# Antibody mutations against a bacterial phosphate-binding protein

Our target was a bacterial phosphate ABC transporter substrate-binding protein.

Target sequence: MIVNKENAVTELSKREIIDLYMGRNLYFPDGKLALRLDHPPTSEEREQFYQSLVKKTVAQVNAYWAKLLFTGRATPPMLMGNSNQVLDTIRNNRNAIGYIDEADLDQSVKVVGRVD

Starting antibody Fv, numbered sequentially along each chain: VH: EVQLQESGPSLVKPSQTLSLTCSVTGDTNELVSWSWIRKFPGNKLEYMGYILLRKKPSYHPSLKSRISITRDTSKNQYYLQLNSVTTEDTATYYCARGDLEYWGQGTSVTVSS VL: DIVLTQSPATLSVTPGDSVSLSCRASQSVSRRLHWYQQKSHESPRLLIKYGSTLVSGIPSRFSGSGSGTDFTLSINSVETEDFGMYFCQQSYGALFTFGGGTKLEIK

All structures and outcomes here were predicted, and none was checked by experiment.

## 1. Light A94S

We began at light Ala94, which rested against target Asp106 and made a backbone hydrogen bond to target Gln107. Under A94S, predicted affinity barely moved, so we kept the starting design. Serine preserved both contacts, and its hydroxyl found no partner.

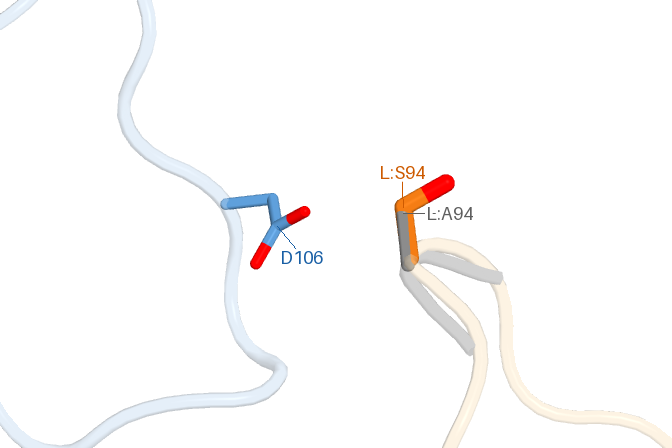
Light A94S beside Asp106, with the old side chain gray, the new one orange and target residues blue. Each close-up shows one of several predicted models, with close polar atoms joined by dashes; the text counts only contacts that most of the models share.

## 2. Heavy S33Y + light F96V

Heavy Ser33 hydrogen-bonded to target Gln107, and light Phe96 lay against that same residue. Once these mutations were introduced, the antibody became a much weaker binder in the prediction. Heavy Tyr33 bonded instead to the backbone of target Asp106 and Val109. Light Val96 still touched Gln107, but heavy Tyr50 lost its bond there. Reshaping two sides of the glutamine's pocket probably spoiled the fit.

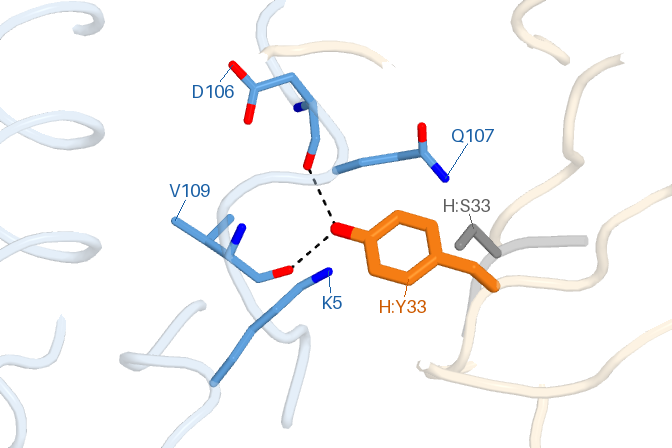
Heavy S33Y with target Asp106, Gln107 and Val109.

## 3. Light F96S

Here light Phe96, the ring against target Gln107, changed alone. Binding was expected to decrease relative to the best design so far. Serine made no lasting contact, and the backbone bonds from light Ala94 to Gln107 and heavy Arg54 to target Glu102 disappeared. It was probably too small to support the glutamine.

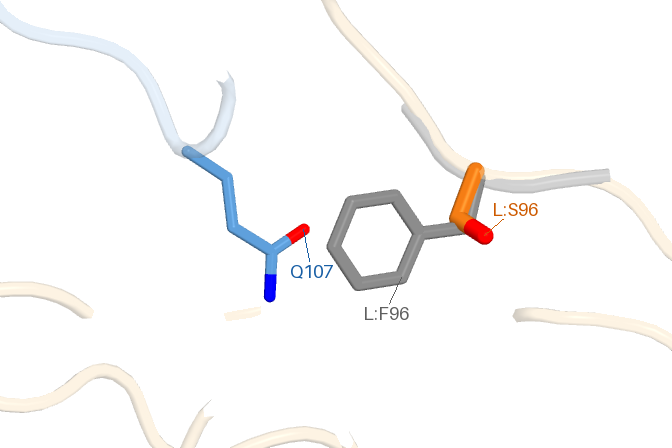
Light F96S beside target Gln107.

## 4. Heavy R54K + heavy G98L + light G93T

Heavy Arg54 bonded through its backbone to target Glu102, while heavy Gly98 and light Gly93 grazed target Gln107 and Ser108, respectively. The modelled complex held together far less tightly than the best design so far. No reliable pose emerged. Branched side chains may have crowded the glycine sites, but we could not separate the causes.

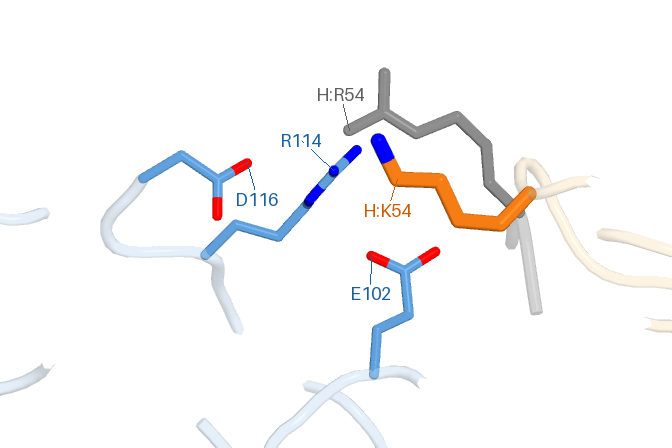
Heavy R54K laid onto the earlier pose, near target Glu102 and Arg114.

## 5. Heavy L31S + light R31Q + light R32T

Heavy Leu31 covered target Val111 and Val112, and light Arg31 formed a salt bridge with target Glu6. Light Arg32 touched target Lys5 and bonded to the backbone of target Arg91 and Ser108. Versus the best design so far, this mutant was predicted to bind worse. The serine reached only Val111, the glutamine lost the salt bridge, and the threonine held nothing steadily. Any of these losses could have mattered.

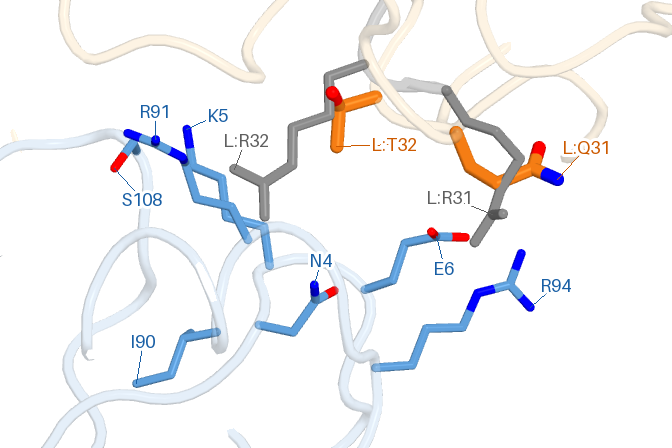
Light R32T and R31Q with target Lys5, Glu6, Arg91 and Ser108.

## 6. Heavy Y50K + heavy R54Q + light Y92W

Heavy Tyr50 pressed on target Gln107 and bonded to its backbone, heavy Arg54 held target Glu102, and light Tyr92 leaned on target Arg91. In the model, this mutant seemed to bind far less strongly than the best design so far. Its placement was uncertain, leaving no contacts to interpret, though losing the ring beside Gln107 was a plausible cause.

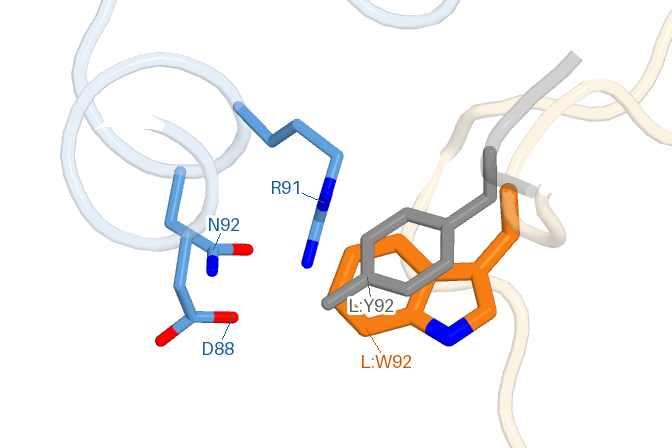
Light Y92W laid onto the earlier pose, near target Asp88, Arg91 and Asn92.

## 7. Light Y50R + light S91E + light F96R

Light Tyr50 lay across target Lys5 and Glu6, light Ser91 brushed target Ser108, and light Phe96 supported target Gln107. Under these mutations, computed affinity fell sharply. The antibody found no convincing position. Trading two rings for arginines and adding a glutamate may have put charges where they were costly to bury.

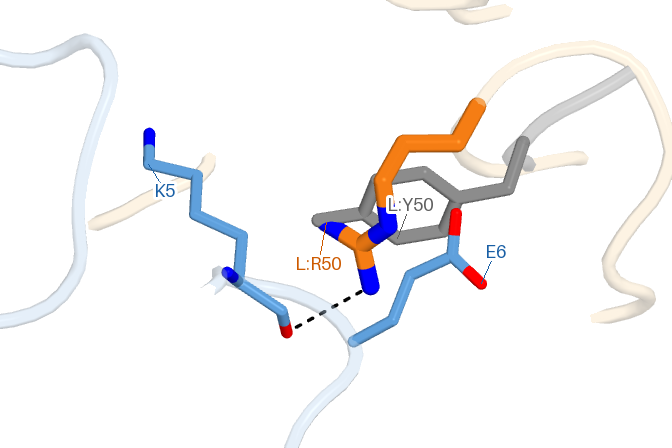
Light Y50R with target Lys5 and Glu6.

## 8. Heavy S33K + light R31K + light Y92N

These three binder residues touched target Gln107, Glu6 and Arg91, respectively. With the mutations in place, the antibody became a weaker predicted binder. It also docked differently: heavy Lys33 bonded to the backbone of target Ala103, light Asn92 bonded to target Asn84, and light Lys31 had no steady partner. Perhaps lysine was too long for the serine's place beside Gln107.

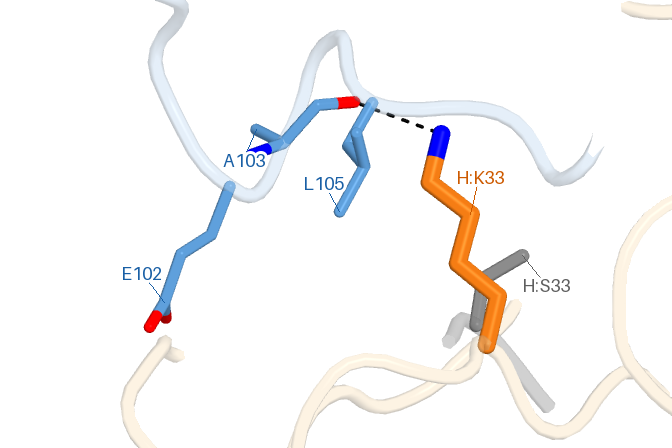
Heavy S33K near target Glu102, Ala103 and Leu105, with the old binder laid onto the new pose.

## 9. Heavy L31Y + light G93N + light F96Y

Heavy Leu31 sat on the target strand at Val111 and Val112, light Gly93 skimmed target Ser108, and light Phe96 met target Gln107. Binding was expected to increase, and we carried all three mutations forward. Heavy Tyr31 extended along the strand to target Gly113 and Arg114, light Tyr96 stayed against Gln107, and light Asn93 made no stable contact. The wider strand coverage was a likely contributor, although it was never tested alone.

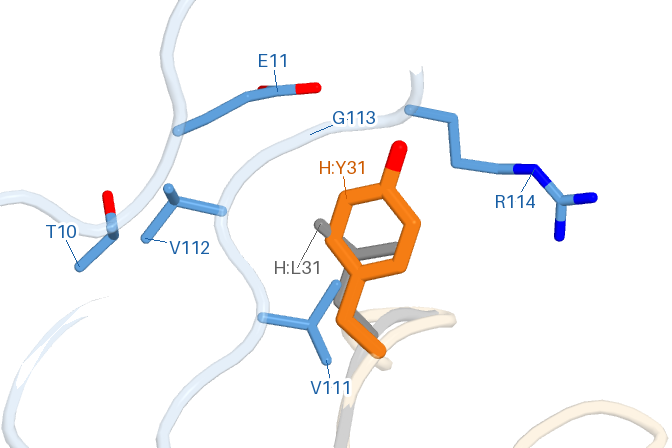
Heavy L31Y along target Val111, Val112, Gly113 and Arg114.

## 10. Heavy Y50L

Heavy Tyr50 offered target Gln107 both a ring and a hydrogen bond. The mutant complex was predicted to be much looser than the best design so far. Leucine still touched the glutamine but could not bond to it, and heavy Leu52 lost contact with it too. Hydrophobic bulk alone was apparently insufficient.

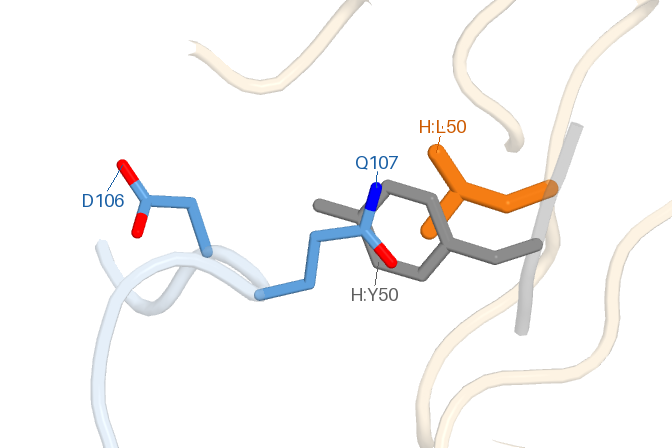
Heavy Y50L with target Asp106 and Gln107.

## 11. Heavy G98D + light R32H

Heavy Gly98 scarcely reached target Gln107, while light Arg32 bonded to the backbone of target Arg91 and Ser108. Versus the best design so far, the pair bound better in the model, and we kept both. Heavy Asp98 formed a salt bridge with target Lys5, light His32 retained the Arg91 bond, and light Tyr50 gained a bond to the Lys5 backbone. Adding an acid and removing an arginine probably suited this positively charged patch.

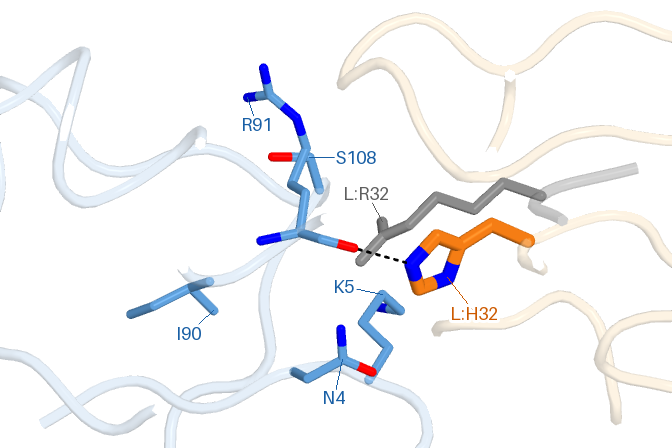
Light R32H with target Lys5, Arg91 and Ser108.

## 12. Heavy L52N + light Y50T + light N93P

Heavy Leu52 rested on target Leu105 and Asp106, light Tyr50 held target Lys5 and Glu6, and light Asn93 only brushed target Ser108. This mutant appeared, by prediction, to bind far less strongly than the best design so far. No pose could be trusted. Lost packing or a loop constrained by proline might have been responsible.

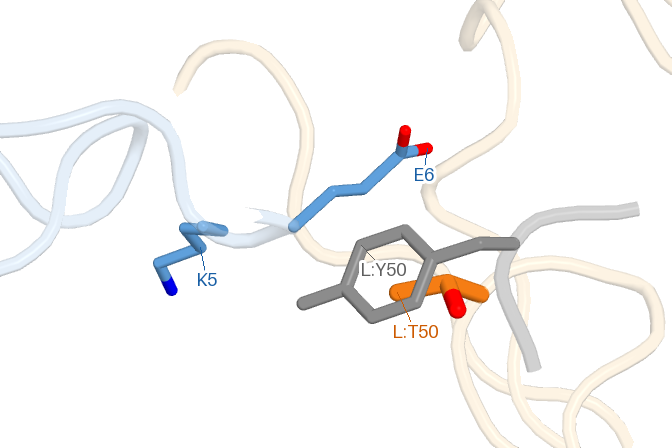
Light Y50T with target Lys5 and Glu6.

## 13. Heavy Y50T

We returned to heavy Tyr50, still lying against target Gln107 and bonded to its backbone. Under Y50T, predicted affinity dropped steeply. Threonine hardly reached the glutamine, and heavy Ser33 lost its bond to it, although heavy Ser58 gained one. Taken with the leucine result, this suggested that the site needed tyrosine's reach and flat ring.

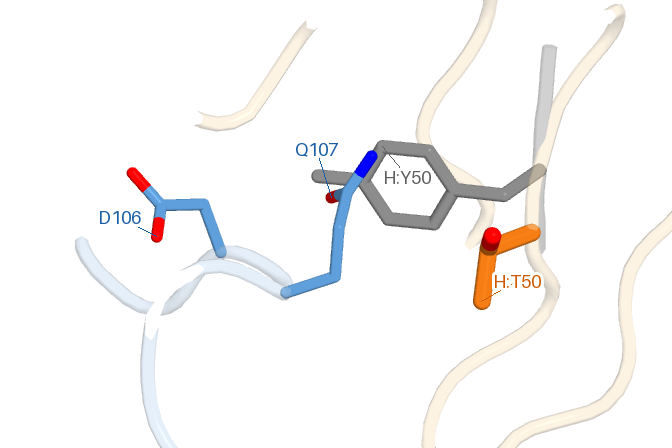
Heavy Y50T with target Asp106 and Gln107.

## 14. Heavy D99I

Heavy Asp99, like its neighbor Asp98, formed a salt bridge with target Lys5. Once D99I was introduced, the antibody became a tighter predicted binder, and this became the best design so far. Isoleucine nestled against the lysine. Heavy Arg54 had a backbone bond to target Glu102 again, while light Tyr96 lost a bond to Lys5. With Asp98 already answering the charge, covering the lysine's hydrocarbon stem was probably worth more than a second acid.

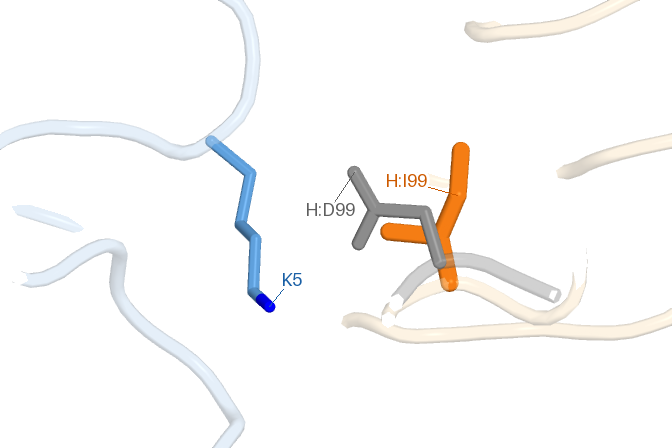
Heavy D99I beside target Lys5.

## 15. Light Y96F

Light Tyr96 touched target Gln107 and bonded to its backbone. Binding of the Y96F mutant was expected to stay about level with the best design so far, so we retained tyrosine. Phenylalanine lost the bond but kept the packing, suggesting that the ring mattered more than the hydroxyl.

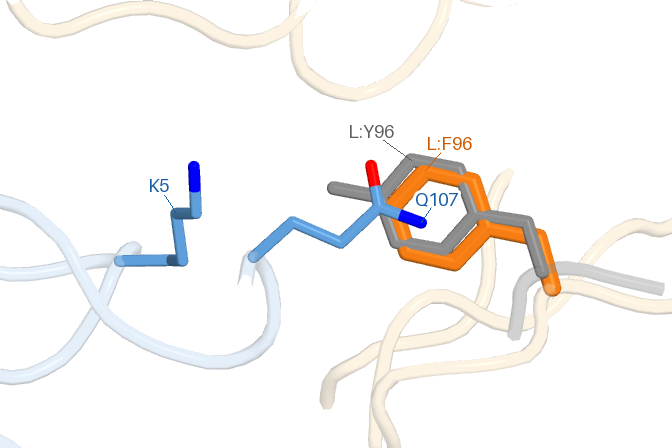
Light Y96F with target Lys5 and Gln107.

## 16. Heavy Y50D + light R31K + light A94R

Heavy Tyr50 flanked target Gln107, light Arg31 paired with target Glu6, and light Ala94 met target Asp106 and Gln107. The computed complex was far weaker than the best design so far. It had no dependable pose. Losing heavy Tyr50 might have been enough, given the single mutations there, and arginine may have overfilled the alanine's site.

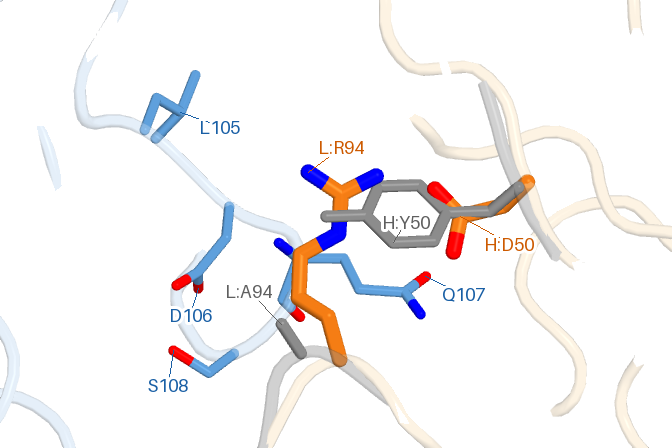
Light A94R and heavy Y50D laid onto the earlier pose, near target Leu105, Asp106, Gln107 and Ser108.

## What this target wanted

The best design overall was mutant 14, carrying heavy L31Y + G98D + D99I and light R32H + G93N + F96Y. It was predicted to bind far better than the start, with a confidently modelled interface.

Final sequence: VH: EVQLQESGPSLVKPSQTLSLTCSVTGDTNEYVSWSWIRKFPGNKLEYMGYILLRKKPSYHPSLKSRISITRDTSKNQYYLQLNSVTTEDTATYYCARDILEYWGQGTSVTVSS VL: DIVLTQSPATLSVTPGDSVSLSCRASQSVSRHLHWYQQKSHESPRLLIKYGSTLVSGIPSRFSGSGSGTDFTLSINSVETEDFGMYFCQQSYNALYTFGGGTKLEIK

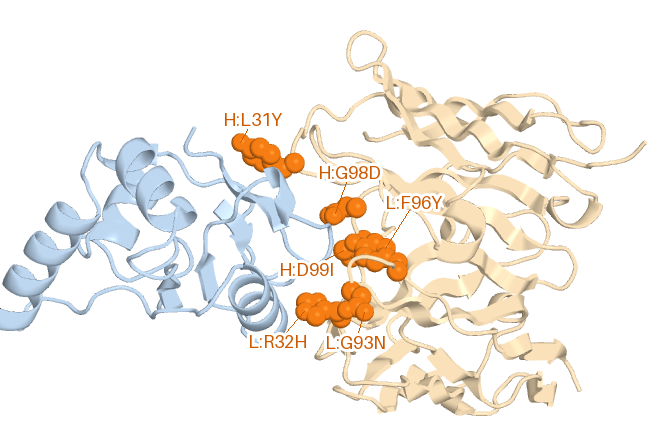
The final complex, with the target pale blue, the binder pale orange and side chains that differ from the start as orange spheres.

The predictions favored enclosing target Gln107 with tyrosine at heavy 50, an aromatic ring at light 96 and a small residue at light 94, with heavy Ser33 and Tyr47 supplying hydrogen bonds. At target Lys5, they favored one acid at heavy 98 beside a hydrophobic residue at heavy 99, with light Tyr50 alongside.

Around these two anchors, the best design laid heavy Tyr31 along the target's Val111 to Arg114 strand and heavy Leu52 on target Leu105. It met target Arg91 with light His32 and Tyr92, and target Glu6 with light Arg31. These preferences were less certain, because none was tested alone.

The predictions argued most clearly against replacing heavy Tyr50 or shrinking the ring at light 96. Bulky or charged newcomers around target Gln107 also fared poorly in combination, though the acid at heavy 98, which paired with target Lys5, was an exception.